Mutating a minibinder against a Bhargavaea antitoxin

The binder covers an exposed β-strand of the target, along with neighbouring helices and loops. The target is the antitoxin of a RelE/RelB toxin-antitoxin system from Bhargavaea, possibly just one domain of it. Every structure and binding effect here is predicted by computer, and none is measured in a laboratory.

Target sequence: MGIEVMETIYQKIADRIQRMIPEKWSSVYLYAEKWAGYDTVYFYYYPENDNKALLHYEITEQFQVDSTEFEHLEDELRDTIMLLYEKQMRLEAELWTGMTFILKSTGEFRIEYGYQDLSLLGPVEKRRLWKEKHSIN

Starting binder, 75 residues: MTEKLSKEAAKALLLTTALDGAAAAKDGGTLTIDYRRDSNGNLKITITLDGDDFNFEVEVVFDDDDATVTIKKKR

Predicted structure:
Amino acid sequence: MGIEVMETIYQKIADRIQRMIPEKWSSVYLYAEKWAGYDTVYFYYYPENDNKALLHYEITEQFQVDSTEFEHLEDELRDTIMLLYEKQMRLEAELWTGMTFILKSTGEFRIEYGYQDLSLLGPVEKRRLWKEKHSIN
Amino acid sequence: MTEKLSKEAAKALLLTTALDGAAAAKDGGTLTIDYRRDSNGNLKITITLDGDDFNFEVEVVFDDDDATVTIKKKR
Repeated sequence: MGIEVMETIYQKIADRIQRMIPEKWSSVYLYAEKWAGYDTVYFYYYPENDNKALLHYEITEQFQVDSTEFEHLEDELRDTIMLLYEKQMRLEAELWTGMTFILKSTGEFRIEYGYQDLSLLGPVEKRRLWKEKHSIN
Repeated sequence: MTEKLSKEAAKALLLTTALDGAAAAKDGGTLTIDYRRDSNGNLKITITLDGDDFNFEVEVVFDDDDATVTIKKKR
């Protein structure tokens, strides 16, 4: 039952994201990148009824949240995404280098996988291009 | 093309489609998987390959008894 295991992991990703956001929100755009010797995970979210996205690093700056709990959720989110990668590797799937996870407050979600070599671009340029692709303000 | 399949056959199709799509996207493209609910509350899973040389969309809607599969090619 490979597809059901994948769905369970996607739901865990969504759960961690929503627990990190301390306000009502409408959508989340998560970026994950993985290749030899490198991984990164971050997300932007849109507060409900707002057209300007907030970077998840800014949550602890703008809200009083339990910093220990927030850090644990960040670690669990990263670990869950790495578990996804591991499960796909065990299925002998071709392995992505970049992933976008888009979550709506309705619980609907979309995953976009990319397979291109990302090692030749700097992280600032990669974030800029990714935000432009998804029209993130 | 639209067909009805058992839920188990549709799940197997989704897995095979995702694996084949990833292999094709490795040569150039993006693999997308959508999880949605339709107006009746039925789960709809759509796998889309948007590749340089090969494109497809496979949509599966699970109802109480069966799954309805719709397959489209895109250019």

The binder's second strand pairs with the target's strand through backbone hydrogen bonds to F109, I111 and Y113. Its first helix reaches from target I3 and E4 to target A93 and Y115. All mutations are in the binder, and each mutant is made from and compared with the working design, the best so far.

1. Do L31A and L43Y together help or harm binding? Prediction: They harm it greatly. Binder L31, in the second strand, lies against target Y113 and shares a backbone hydrogen bond with it, while L43, in the third, only grazes target E7. The mutant yields no reliable bound structure. Alanine may leave a gap or tyrosine may crowd the fold, but their effects cannot be separated.

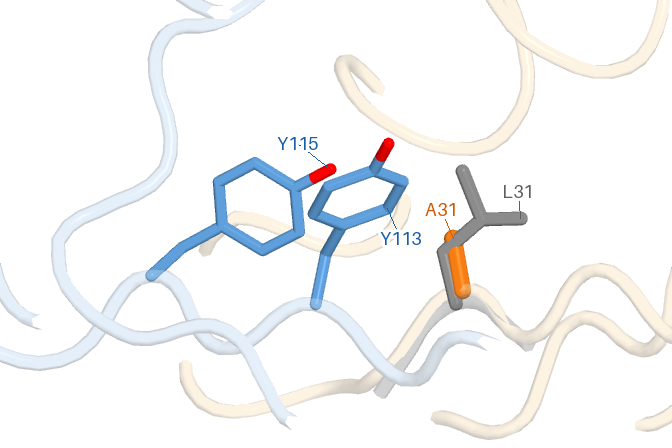
L31A beside target Y113 and Y115, with the old side chain gray, the new one orange and the target's residues blue. These views use one predicted model apiece and draw its polar contacts as dashes; only those that persist from model to model count as bonds in the text.

2. Is binding preserved, improved or reduced following A25L and R36T? Prediction: Improved. Position 25, in the binder's first helix, still touches target Y115, and position 36, in its second strand, still touches target E108. Binder A22 gains a contact with target E94. Leucine offers the aromatic ring more nonpolar surface and threonine suits a strand, so either could contribute. Both mutations enter the working design.

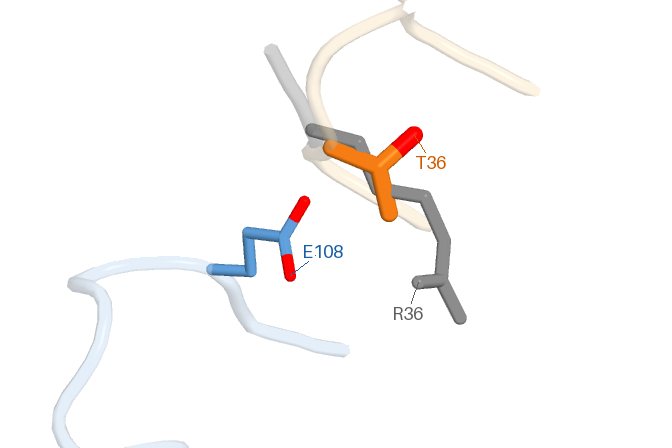
R36T beside target E108.

3. Would you expect L31F and Y35M to loosen the binder's hold? Prediction: Yes, severely. In the binder's pairing strand, L31 rests against target Y113, and Y35 against target E7, Y10 and F109. With a ring added at one position and removed at the other, the complex cannot be modelled with confidence. Either change might spoil the fit.

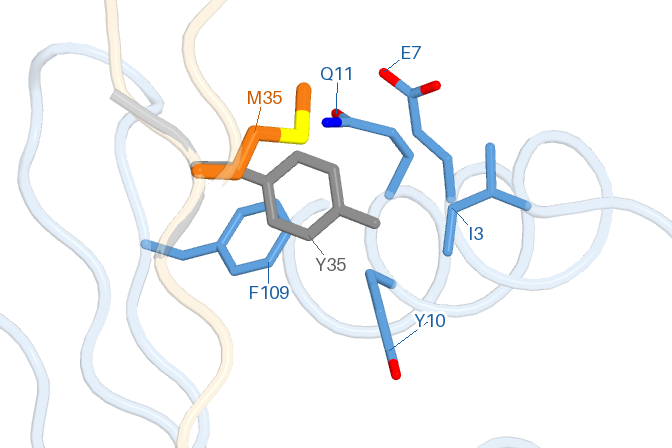
Y35M with target I3, E7, Y10, Q11 and F109.

4. Plainly, do Y35W and T36Y help or harm binding? Prediction: They harm it. Binder W35 keeps the tyrosine's contacts and also reaches target I3, while Y36 touches target E108 as threonine does. However, binder R37 loses its backbone hydrogen bond to E108. Two larger rings may displace this end of the strand.

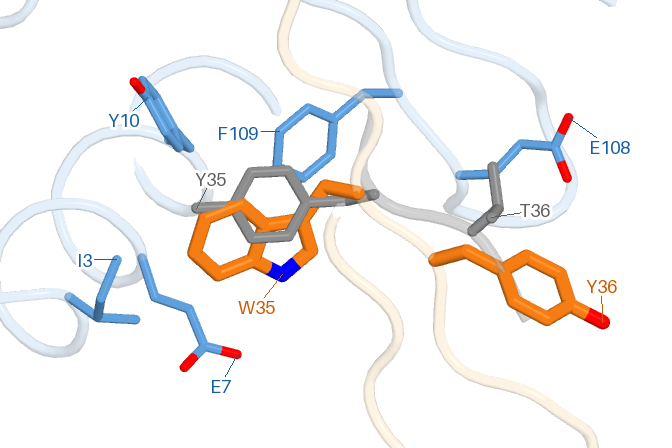
Y35W and T36Y with target I3, E7, Y10, E108 and F109.

5. Is binding preserved, improved or reduced after D34N and Y35F? Prediction: Reduced. Binder N34 still touches target R110 but, being neutral, gives up aspartate's salt bridge. F35 keeps the tyrosine's contacts and adds target I111. The lost charge pair is a plausible cause, though the missing hydroxyl at 35 may matter too.

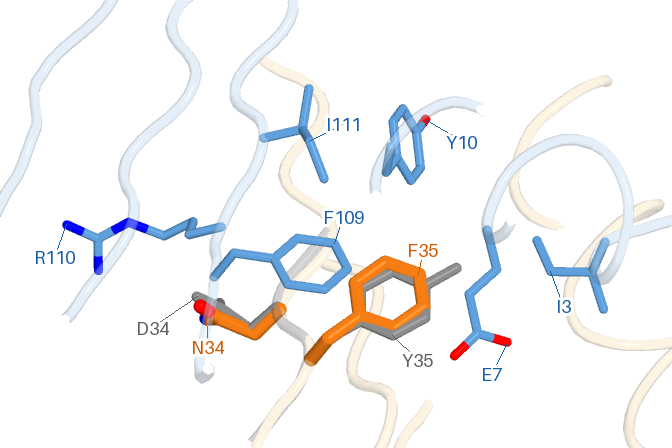
Y35F and D34N with target I3, E7, Y10, F109, R110 and I111.

6. Should L31I and D34L loosen the hold? Prediction: Yes, by a wide margin. Binder I31 keeps its contact and backbone bond with target Y113 and adds target Y115, which binder L25 stops touching. L34 abandons target R110 and its salt bridge for a contact with target E108, and binder R37 loses its bond to E108. A nonpolar side chain seems ill suited to these charged neighbours, although both ends of the strand are disturbed.

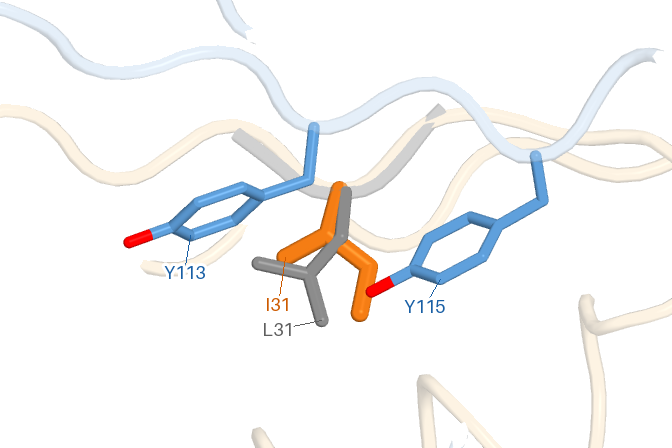
L31I beside target Y113 and Y115.

7. Do L31I and Y35F help binding or harm it? Prediction: They harm it. Binder I31 again gains target Y115 while binder L25 loses it, and F35 again adds target I111. Both positions keep their backbone bonds. Isoleucine may compete with the helix for Y115, but the tyrosine's lost hydroxyl could also be responsible.

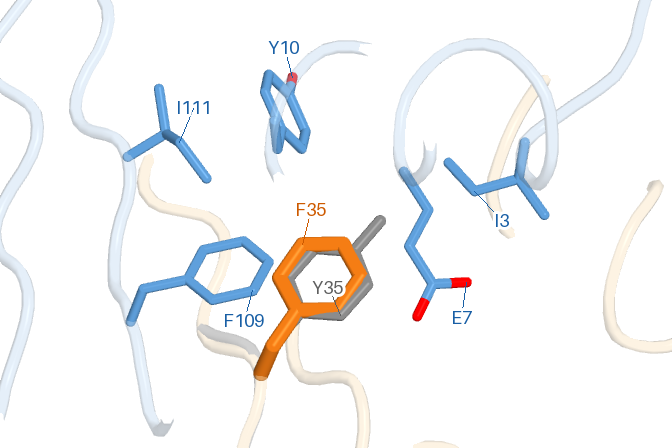
Y35F with target I3, E7, Y10, F109 and I111.

8. Is binding preserved, improved or reduced by T32V? Prediction: Preserved. At this position in the binder's pairing strand, valine touches target R110 and E112 just as threonine does. The two have nearly the same branched shape, suggesting that the hydroxyl contributes little. The working design keeps threonine.

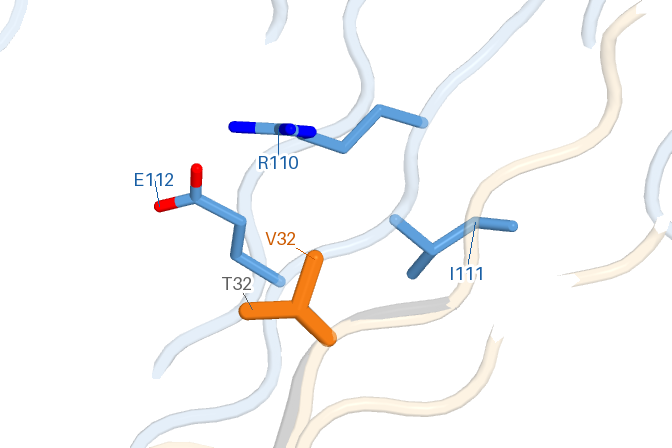
T32V with target R110, I111 and E112.

9. Would you expect I33L to weaken the binder's grip? Prediction: No, the grip is about the same. Binder position 33, midway along the pairing strand, retains its backbone bond to target I111, and leucine adds a contact with target Y113. Another nonpolar side chain of equal size apparently serves as well. The mutation is not carried forward.

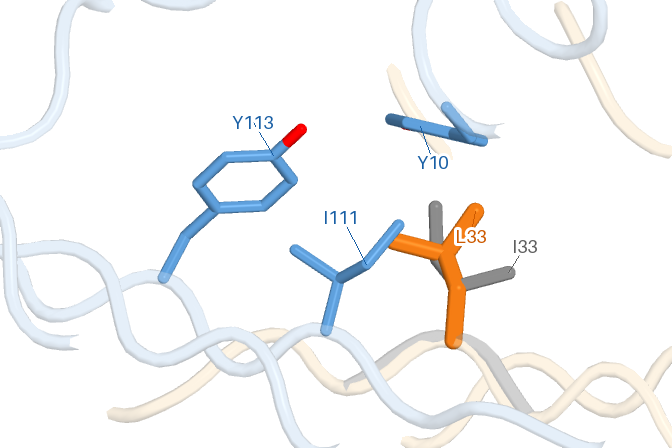
I33L with target Y10, I111 and Y113.

10. Tell me plainly, do G29F and L31Y help or harm binding? Prediction: They harm it badly. Binder G29, in a loop, skims target Y113, G114 and Y115, whereas F29 makes no lasting contact. Y31 keeps leucine's interactions with Y113. Binder L25 gains target W96, Y113 and G114, but binder A22 loses target E94 and Y115. The added bulk, or the loss of glycine's flexibility, may shift the helix.

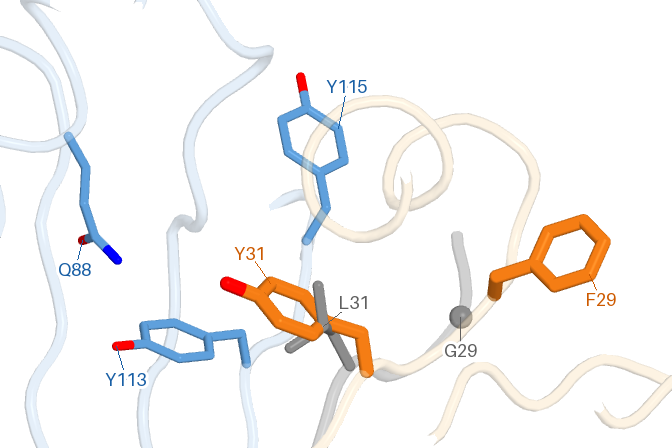
L31Y and G29F with target Q88, Y113 and Y115.

11. Is binding preserved, improved or reduced following L19F? Prediction: Preserved. In the binder's first helix, leucine touches target L91 and A93, and phenylalanine touches E92 and A93. The ring appears to trade one neighbour for another without net benefit, so leucine stays.

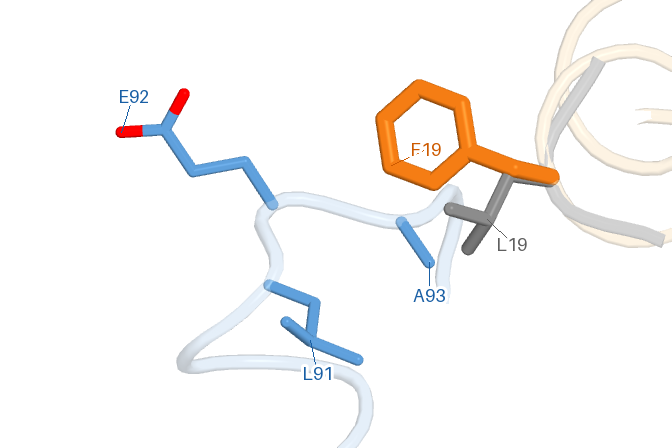
L19F with target L91, E92 and A93.

12. Is D52P likely to loosen the hold? Prediction: No, the hold barely changes. Neither aspartate nor proline makes a persistent target contact from this binder loop, which seems to tolerate the stiffer backbone. The working design is unchanged.

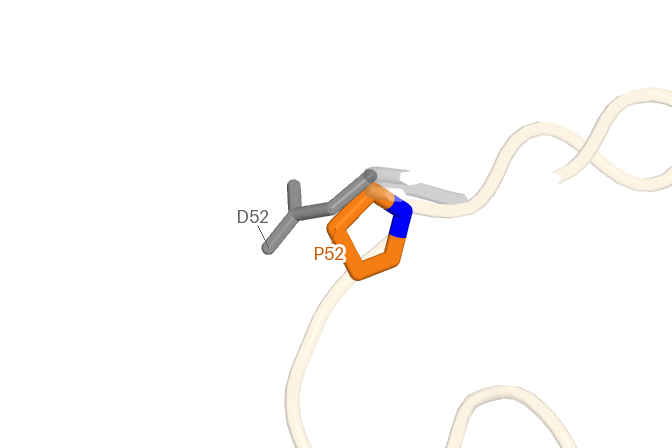
D52P, with no target residue near enough to be drawn.

13. Does I33R help or harm binding? Prediction: It harms it greatly. Binder R33 keeps the backbone bond to target I111 and even adds a contact with target Y10, so the contacts alone do not explain the loss. Since isoleucine and leucine both serve here, the likely problem is a long, charged side chain in a largely nonpolar spot.

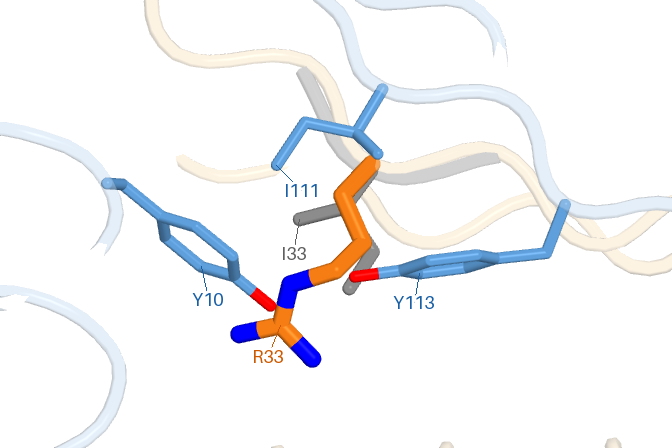
I33R with target Y10, I111 and Y113.

14. Is binding preserved, improved or reduced with K11F? Prediction: Reduced. Binder K11, in the first helix, lies against target I3 and E4 and forms a salt bridge with E4. Phenylalanine touches both residues but cannot pair with the acid, which probably accounts for the loss.

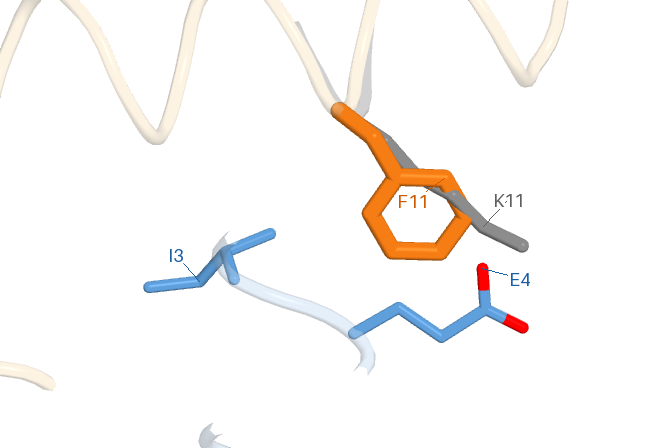
K11F beside target I3 and E4.

15. Would you expect A18Y to loosen the binder's hold? Prediction: No, it tightens it. Binder A18, in the first helix, has no steady contact with the target. Tyrosine reaches target M6, Q88, A93 and Y113 and hydrogen-bonds to Q88. Its ring appears to fill unused space while its hydroxyl finds a polar partner. A18Y joins the working design.

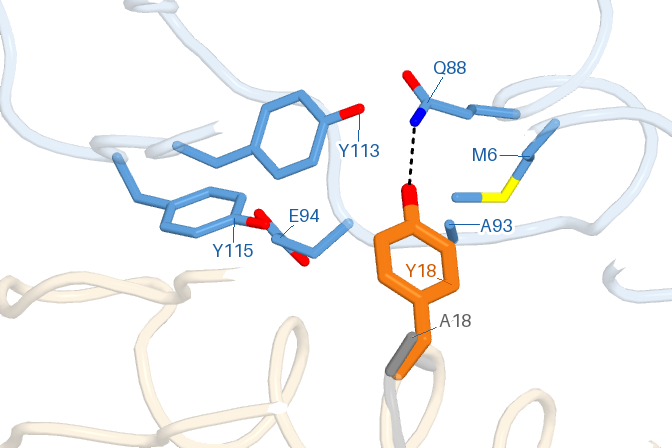
A18Y with target M6, Q88, A93, E94, Y113 and Y115.

16. Does K44V help binding or harm it? Prediction: Neither, really. This position in the binder's third strand makes no consistent target contact as lysine or as valine, which probably explains the lack of effect. Lysine stays.

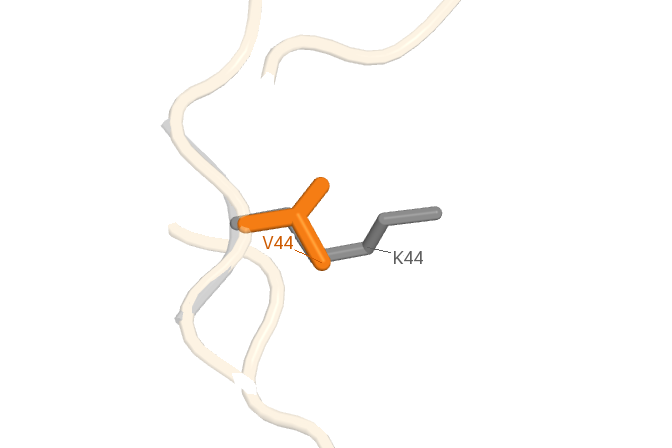
K44V, with no target residue close enough to be drawn.

The best design overall is mutant 15, carrying A18Y, A25L and R36T. Its interface is modelled with confidence, and it is predicted to bind far better than the starting binder.

Final binder: MTEKLSKEAAKALLLTTYLDGAAALKDGGTLTIDYTRDSNGNLKITITLDGDDFNFEVEVVFDDDDATVTIKKKR

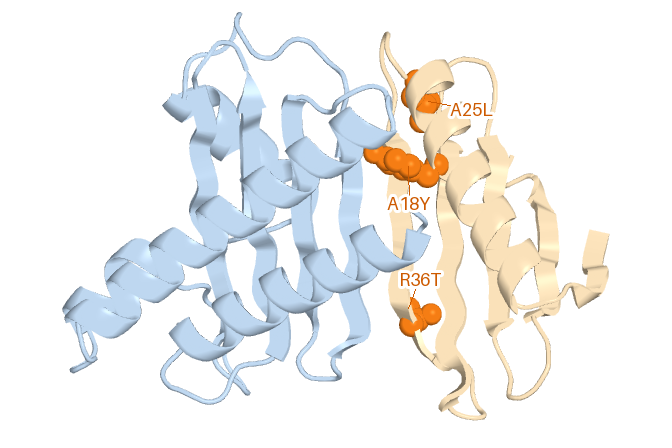
The whole final complex, with the target pale blue, the binder pale orange and the side chains that differ from the start as orange spheres.

What does this target want from a binder? The predictions favor a strand whose positions 31, 33 and 35 pair with the backbone of target Y113, I111 and F109. Position 33 suits isoleucine or leucine, and 32 accepts threonine or valine. Leucine at 31, aspartate at 34 facing target R110, and tyrosine at 35 are the safest choices: every mutant replacing one is predicted to bind worse, though each also carries a second mutation.

On the binder's helix, the predictions favor lysine at 11 to pair with target E4, and tyrosine at 18 to fill the space among target M6, Q88, A93 and Y113. Leucine at 25, against target Y115, and threonine at 36, beside target E108, are favored as a pair. Positions 19, 44 and 52 tolerate the mutations tried without gain.

The predictions argue against arginine at 33, against giving up either salt bridge, and against added bulk at the strand's ends. Extra contacts are a poor guide when they displace existing ones or bring a charge into nonpolar surroundings.